An isoleucine near the end of a short helix offers a binder two handles: a hydrophobic side chain and an accessible backbone. It belongs to the target, ribose 5-phosphate isomerase from Clostridium, and the binder is a nanobody, numbered sequentially along its chain. The structures and binding changes here are a computational model's predictions, not observations.

Target sequence: MYNADKYKKIIDIICSIKGIDENELCKILKDKDLKYLLFLFLKKYKCDNLERISRDFFINNKKVVNYNFRKAQEKLLINSQFREIYFEIEKEIEK

Starting nanobody: QVQLVESGGGLVQPGRSLRLSCAASGYTISSRTSAWYRQAPGKQRELVASIFSKRLIFYADSVKGRFTISRDNGKNTVYLQMNSLKPEDTAVYYCNVGARKYWGQGTQVTVSS

In silico complex, binder last:
Amino acid sequence: MYNADKYKKIIDIICSIKGIDENELCKILKDKDLKYLLFLFLKKYKCDNLERISRDFFINNKKVVNYNFRKAQEKLLINSQFREIYFEIEKEIEK
Amino acid sequence: QVQLVESGGGLVQPGRSLRLSCAASGYTISSRTSAWYRQAPGKQRELVASIFSKRLIFYADSVKGRFTISRDNGKNTVYLQMNSLKPEDTAVYYCNVGARKYWGQGTQVTVSS
Repeated sequence: MYNADKYKKIIDIICSIKGIDENELCKILKDKDLKYLLFLFLKKYKCDNLERISRDFFINNKKVVNYNFRKAQEKLLINSQFREIYFEIEKEIEK
Repeated sequence: QVQLVESGGGLVQPGRSLRLSCAASGYTISSRTSAWYRQAPGKQRELVASIFSKRLIFYADSVKGRFTISRDNGKNTVYLQMNSLKPEDTAVYYCNVGARKYWGQGTQVTVSS
């Protein structure tokens, strides 16, 4: 399922895990696992354009986005608990 | 069409326990995010506990070790067991499902000597 609002759905689900409000999106960046999940799903669903990310997260550098995505992929490869969390969230996004 | 009905609130003395229930209809809660939030007078609403799956449960620091979130998929109901209640737990407690999409009306919990 690939709705036009995939970006918003990803943000809403990640925020719900730790009760982050829509006015507090930068708190996602302060939690390493939430940050990694964010970049993994934004890349997966092709929602990672710099305009959206700079608006909501104040990240204006594509290198920062790419670095965090690479680190998130590394954690997915080596950490089975993180992988299980990733797949559980993926199921929710696909609903 | 989605309805969430909270129950189990009340007035209790410090150190006592309450169990909140949130029965959902029109929405299946299995394998989806369910949460309890609370709002004390003059304060912003805060997350108390959330359950995304058996392996992803979060608690606010102020309630860890005292509160337990759970759900019964057969009854389509999410619970909050609140033990060792303190006056600072006094608030309206809200059930939330669907990643902050659906909310109940709230149930009052008052902890007072």

That isoleucine is the target's Ile17. Its helix runs into a loop at Gly19 to Asp21, while another helix presents Ile85 and Ile89 among Glu84, Glu88 and Glu92, with Lys95 beyond. The nanobody's CDR2 loop bridges the helices, CDR1 reaches Glu92 and Lys95, and CDR3 lies by Asp12 and Asp21. Below, substituted residues are always the binder's, and the residues they touch are the target's. Each candidate is built on the reference, the best design so far.

The first candidate is Thr33Phe/Ser50Arg/Ser53Thr. Thr33 grazes Ser16 and Glu92, Ser50 hydrogen-bonds to the Ile17 backbone, and Ser53 to Glu88. This variant is predicted to bind less tightly than the reference. The model cannot place it confidently; phenylalanine and arginine may be too bulky where small residues sat.

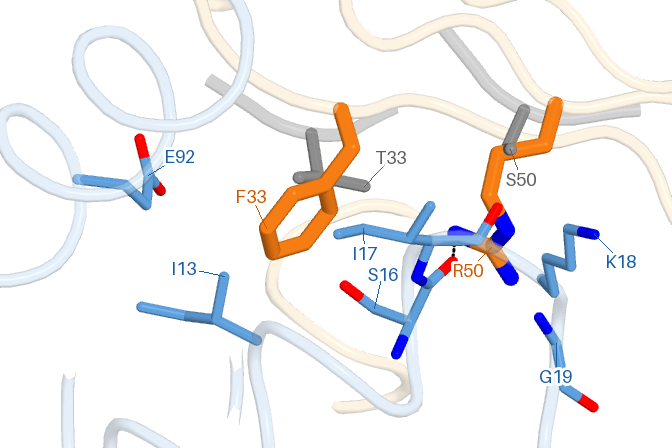
Ser50Arg and Thr33Phe near the target's Ser16, Ile17 and Glu92, with old side chains gray, new ones orange and target residues blue. Only one of the repeated predictions is pictured each time, with dashes for its possible hydrogen bonds; the text goes by what most predictions agree on, which may be fewer bonds.

In Ser31Asp/Phe52Asn/Arg100Tyr, the outgoing Ser31 bonds to Lys95 through its backbone, and Phe52 rests on Glu88, Ile89 and Glu92. Arg100 forms a salt bridge with Asp12, bonds to the Ile20 backbone and touches Asp21. The computed association is weaker than the reference's. No reliable pose emerges, though polar asparagine is plausibly a poor partner for Ile89.

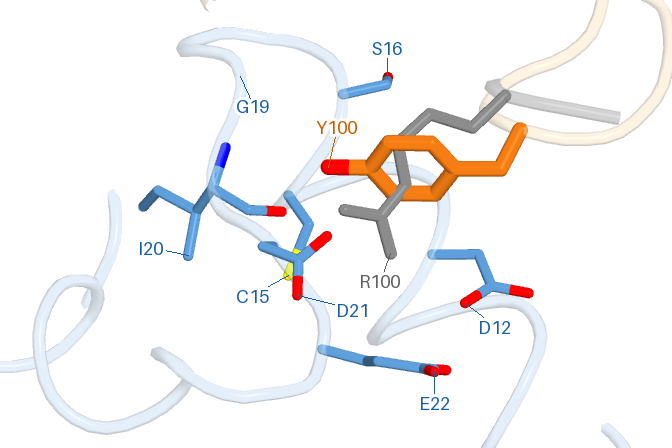
Arg100Tyr, laid onto the earlier design's pose, near the target's Asp12, Ile20 and Asp21.

Arg32Glu/Arg100Ser replaces the arginine lying against Glu92 and Lys95, and the one paired with Asp12. According to the prediction, it binds better, and it becomes the reference. Glu32 sits beside the like-charged Glu92, Ser100 only brushes Ser16, and Ser31 loses its bond to Lys95. Thr33 gains a hydrogen bond to Ser16, but the contacts otherwise do little to explain the improvement.

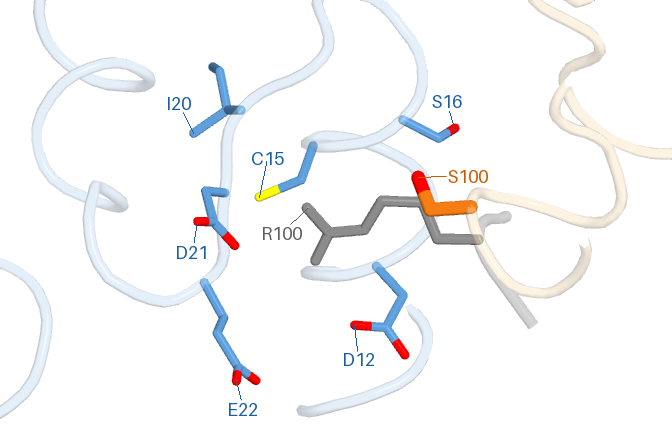
Arg100Ser near the target's Asp12, Ser16 and Asp21.

Leu56His/Phe58Tyr alters two CDR2 residues: Leu56 covers Ile17 and Ile85, and Phe58 leans on Lys18. The variant is expected to bind far less tightly than the reference. Its placement is uncertain. The more polar histidine may cover the isoleucines poorly in this setting, but neither substitution is tested alone.

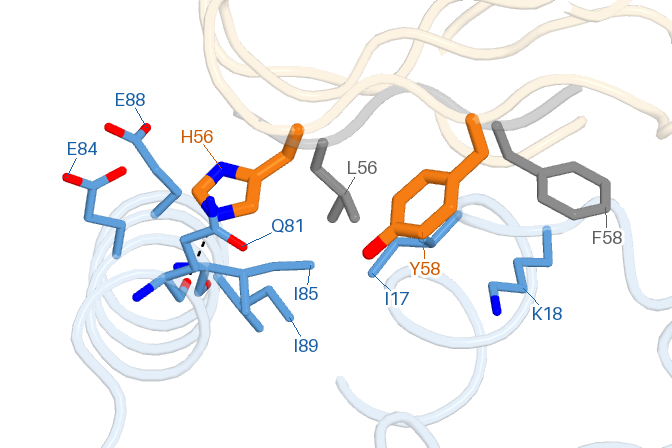
Leu56His and Phe58Tyr near the target's Ile17, Lys18 and Ile85.

Next is Thr33Val/Lys54Pro/Phe58Tyr. Thr33 touches and hydrogen-bonds to Ser16, Lys54 has no steady partner, and Phe58 lies on Lys18. The modelled interaction is weaker than the reference's. Val33 contacts Ser16 and Ile17, Pro54 makes no lasting contact, and Tyr58 stays on Lys18. Valine has threonine's shape without its hydroxyl, so the lost bond to Ser16 is a likely cost.

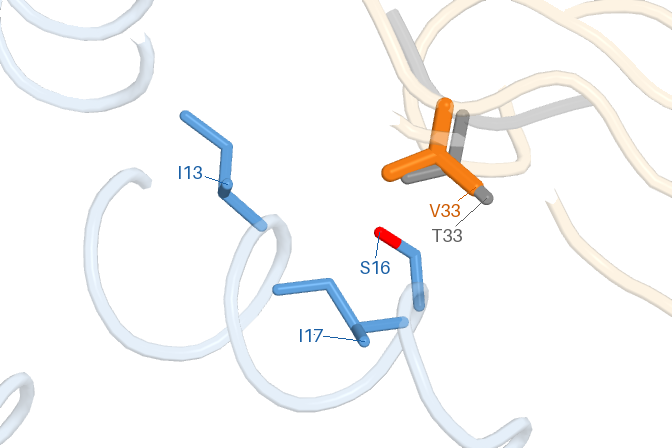
Thr33Val beside the target's Ile13, Ser16 and Ile17.

Glu32Ser/Phe52Leu changes the glutamate beside Glu92 and the ring spanning Glu88, Ile89 and Glu92. The prediction is that it binds worse than the reference. Ser32 scarcely reaches Glu92, Leu52 keeps only Glu92, and Arg55 no longer packs against Glu84. Any relief of charge repulsion seems to be outweighed by lost packing.

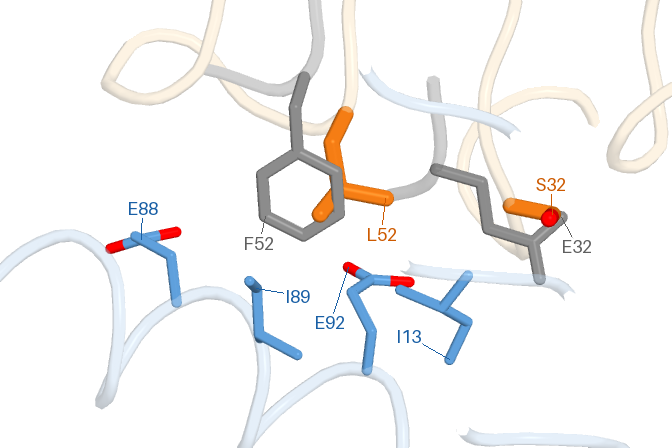
Phe52Leu and Glu32Ser near the target's Glu88, Ile89 and Glu92.

Thr33Val/Phe58Tyr revisits the partners of Ser16 and Lys18, this time leaving Lys54 alone. It is predicted to bind far less tightly than the reference. Val33 again meets Ser16 and Ile17 without the hydrogen bond, and Tyr58 keeps Lys18. Proline is therefore not needed for a loss, though the contacts do not show why the loss is larger without it.

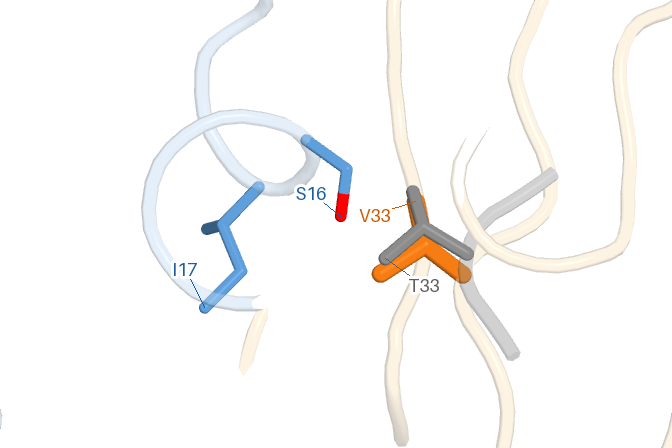
Thr33Val beside the target's Ser16 and Ile17.

Thr33Val/Ser100Lys changes two neighbours of Ser16, one hydrogen-bonded to it and one only brushing it. The computed association is much weaker than the reference's. Yet Lys100 touches Ser16, bonds to the Ile20 backbone and forms a salt bridge with Asp21. Val33 is common to this and the other losses involving it, which suggests that this pose depends on the threonine hydroxyl.

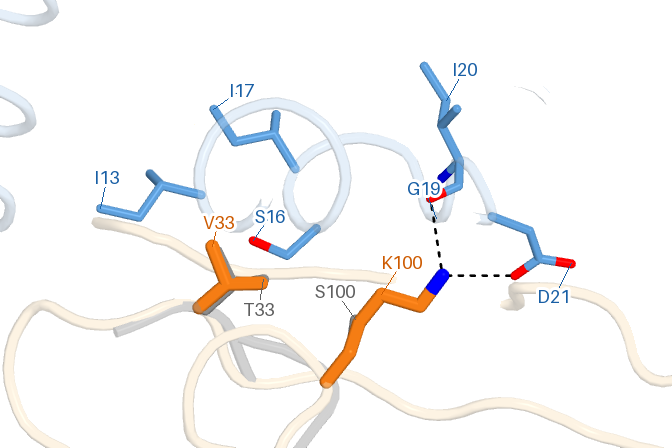
Thr33Val and Ser100Lys near the target's Ser16, Ile17, Ile20 and Asp21.

Phe52Ile/Leu56His/Ser100Lys replaces the ring over Ile89, the leucine on Ile17 and Ile85, and the serine near Ser16. According to the prediction, it binds better, and it becomes the reference. The pose shifts: Ile52 lies on Ile17, Ile85 and Glu88, His56 on Glu84 and Ile85, and Lys100 on Cys15 and Ser16, bonding to the Ile20 backbone. The Thr28 and Ser30 backbones now bond to Lys95, which Glu32 also touches. Thr33 loses its bond to Ser16, and Ser53 and Arg55 lose theirs to Glu88. Ile52 may take over the leucine's hydrophobic role, letting histidine fit where it earlier seemed not to.

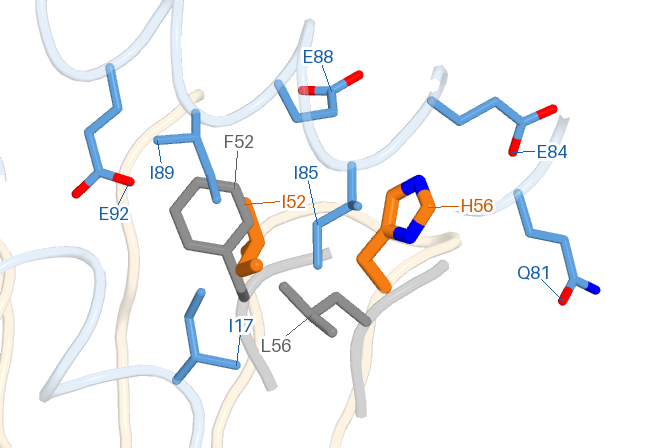
Phe52Ile and Leu56His near the target's Ile17, Glu84, Ile85 and Glu88.

In Ser53Ala/His56Phe, the outgoing serine is in faint contact with Glu88 and the histidine rests on Glu84 and Ile85. The variant is expected to bind far less tightly than the reference. The model finds no dependable pose. Both substitutions remove hydrogen-bonding groups beside glutamates, which may leave those charges poorly partnered.

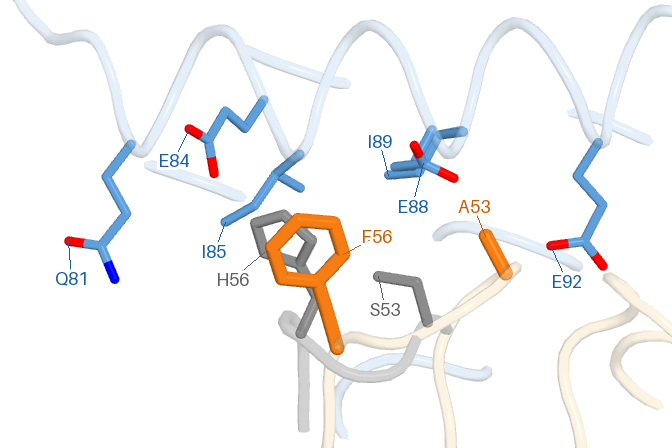
His56Phe and Ser53Ala near the target's Glu84, Ile85 and Glu88.

Then comes Thr33Val/Phe58Tyr/Lys101Ile. Thr33 now touches Ser16 and bonds to Glu92 through both backbone and side chain, Phe58 remains on Lys18, and Lys101 has no steady partner. The modelled interaction is stronger, and these substitutions are carried forward. Val33 keeps the backbone bond and packs against Ser16 and Ile17, Tyr58 stays on Lys18, and Ile101 makes no lasting contact. His56 gains Gln81 and Ala99 gains Asp12, while Glu32 leaves Lys95. With the Ser16 bond already gone, valine plausibly costs less than before, although Ile101 could also contribute.

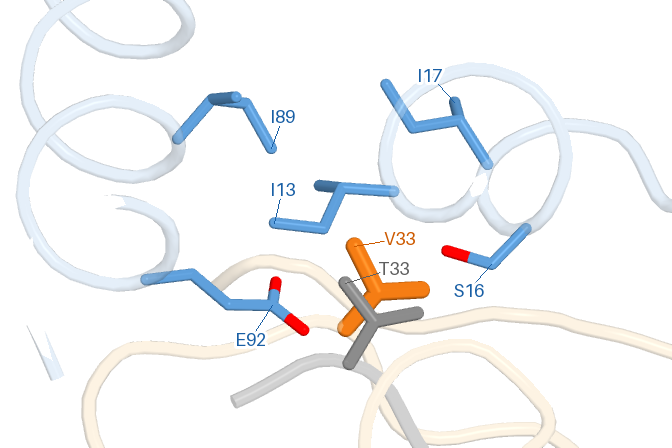
Thr33Val near the target's Ser16, Ile17 and Glu92.

Ser31Asp/Ser34Asn changes a serine resting on Lys91 and another with no steady contact. The prediction is that it binds better, making it the reference. Asp31 stays on Lys91, Asn34 still lacks a partner, and Ser53 regains its hydrogen bond to Glu88. A negative charge may suit the nearby lysine, although no salt bridge appears and the credit cannot be divided.

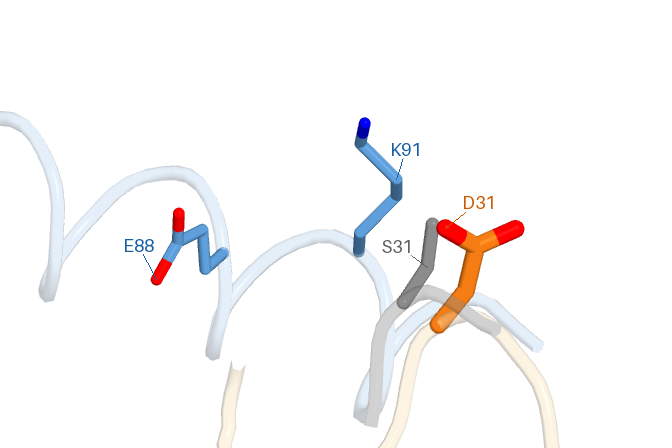
Ser31Asp near the target's Glu88 and Lys91.

Thr28Ile/Ser30Asp/Tyr58Phe alters the residues whose backbones hold Lys95, along with the ring on Lys18. It is predicted to bind less tightly than the reference. All these contacts survive, as backbone bonds often do when side chains change, so they leave the decline unexplained.

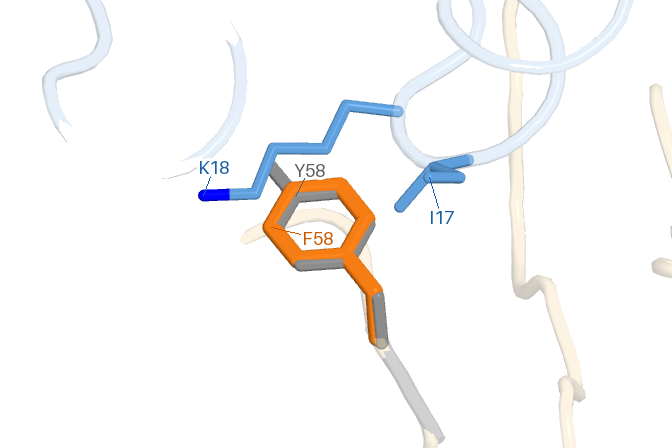
Tyr58Phe beside the target's Ile17 and Lys18.

In Ile52Val/Lys100Asn, the outgoing isoleucine sits on Ile17, Glu88 and Ile89, and the lysine reaches past Cys15 and Ser16 to the Ile20 backbone. The computed association is far weaker than the reference's. No trustworthy pose results. Both replacements are shorter and may fall short of the partners this pose uses.

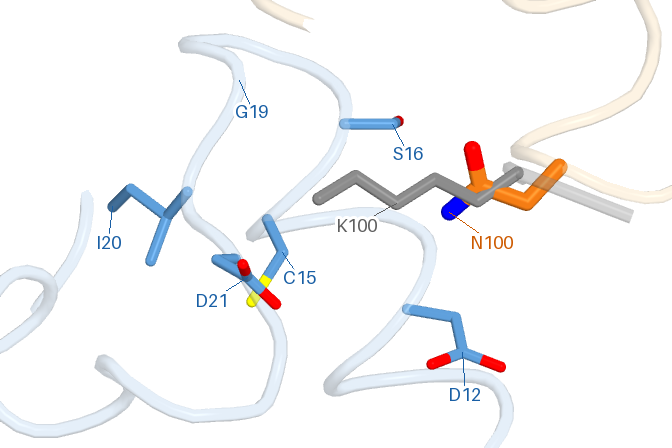
Lys100Asn near the target's Cys15, Ser16 and Ile20.

Glu32Ser/Tyr58Asn/Lys100Arg replaces a glutamate that by now lies on Glu92 and forms a salt bridge with Lys95, the ring on Lys18, and the lysine bonded to Ile20. According to the prediction, it binds far worse than the reference. Ser32 still touches Glu92, Asn58 keeps Lys18 and bonds to the Ile17 backbone, and Arg100 keeps the lysine's contacts and pairs with Asp12. Asp31 takes up the salt bridge to Lys95. However, Ser30 loses Lys95, Ile52 loses Ile89 and Ser53 loses its Glu88 bond, so the new polar contacts apparently cannot offset a looser hold on that helix.

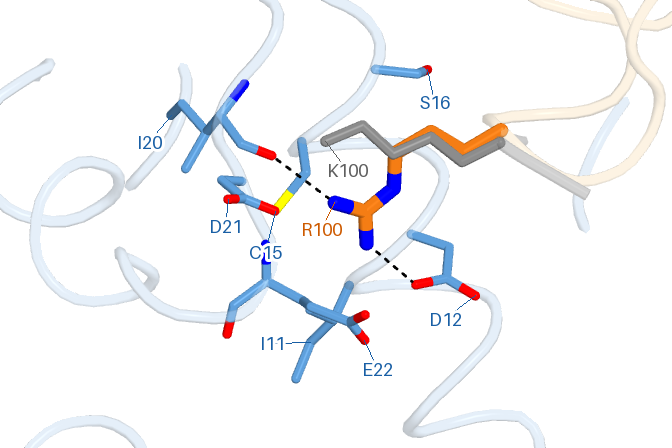
Lys100Arg near the target's Asp12, Ser16 and Ile20.

Asp31Gly/Ile52Leu/His56Leu changes the aspartate on Lys91, the isoleucine between the helices, and a histidine that touches Gln81 and Ile85 and hydrogen-bonds to Glu84. The variant is expected to bind far less tightly than the reference. It cannot be placed with confidence. Leucine cannot make the histidine's bond, and at position 52 its different branching may fit poorly, as the earlier Leu52 also suggests.

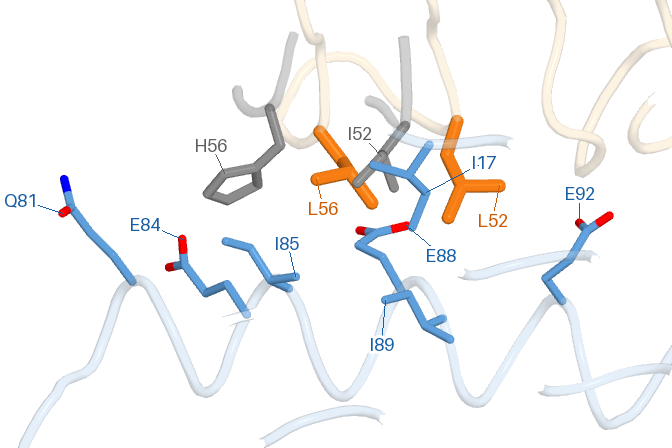
His56Leu and Ile52Leu near the target's Ile17, Glu84, Ile85 and Ile89.

In Arg55Phe/Tyr102Phe, the outgoing arginine forms a salt bridge with Glu84, while the tyrosine has no steady contact. The modelled interaction is much weaker than the reference's. The pose is uncertain, but trading a charge partner for a hydrophobic ring beside Glu84 is the likelier cause.

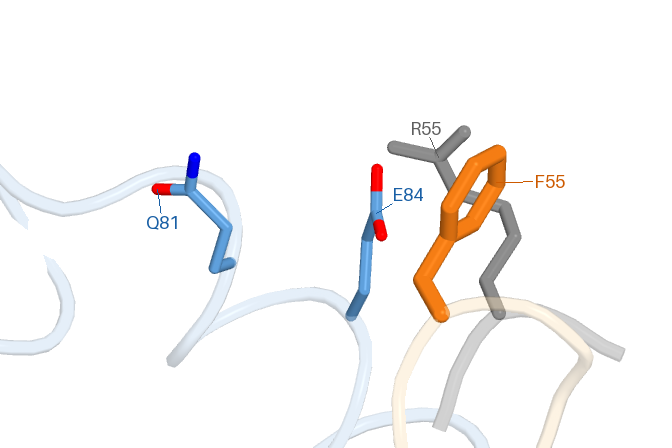
Arg55Phe near the target's Gln81 and Glu84.

The best design overall is thus the reference set by Ser31Asp/Ser34Asn. Relative to the start it carries Ser31Asp/Arg32Glu/Thr33Val/Ser34Asn/Phe52Ile/Leu56His/Phe58Tyr/Arg100Lys/Lys101Ile, and it is predicted to bind far better, with a confidently modelled interface.

Final nanobody: QVQLVESGGGLVQPGRSLRLSCAASGYTISDEVNAWYRQAPGKQRELVASIISKRHIYYADSVKGRFTISRDNGKNTVYLQMNSLKPEDTAVYYCNVGAKIYWGQGTQVTVSS

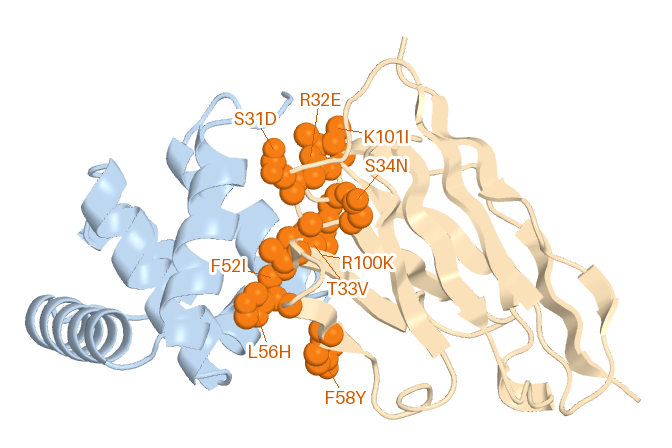
The whole final complex, with the target pale blue, the binder pale orange and side chains that differ from the start as orange spheres.

For this target, the predictions favor a compact hydrophobic centre with a polar rim, bearing in mind that no substitution is tested alone. At the centre, the binder's Ile52 spans the target's Ile17 and Ile89, Val33 lies against Ser16 and Ile17, and the small Ser50 bonds to the Ile17 backbone. The target's Glu84 and Glu88 suit hydrogen-bond donors, supplied by the binder's Ser53, Arg55 and His56. Its Lys91 and Lys95 are met by the acidic Asp31 and Glu32, with backbone bonds to Lys95 from positions 28 and 30. Around the target's loop, the binder's Tyr58, Leu47 and Tyr37 cover Lys18 and Gly19, while Lys100 reaches the Ile20 backbone.

The predictions argue against bulk at binder positions 33 and 50, asparagine, valine or leucine at 52, and hydrophobic replacements at 53, 55 and 56. They also discourage judging a design by added salt bridges, or a substitution apart from its setting: Val33, His56, Tyr58 and Lys100 all appear in losing candidates as well as in the best design.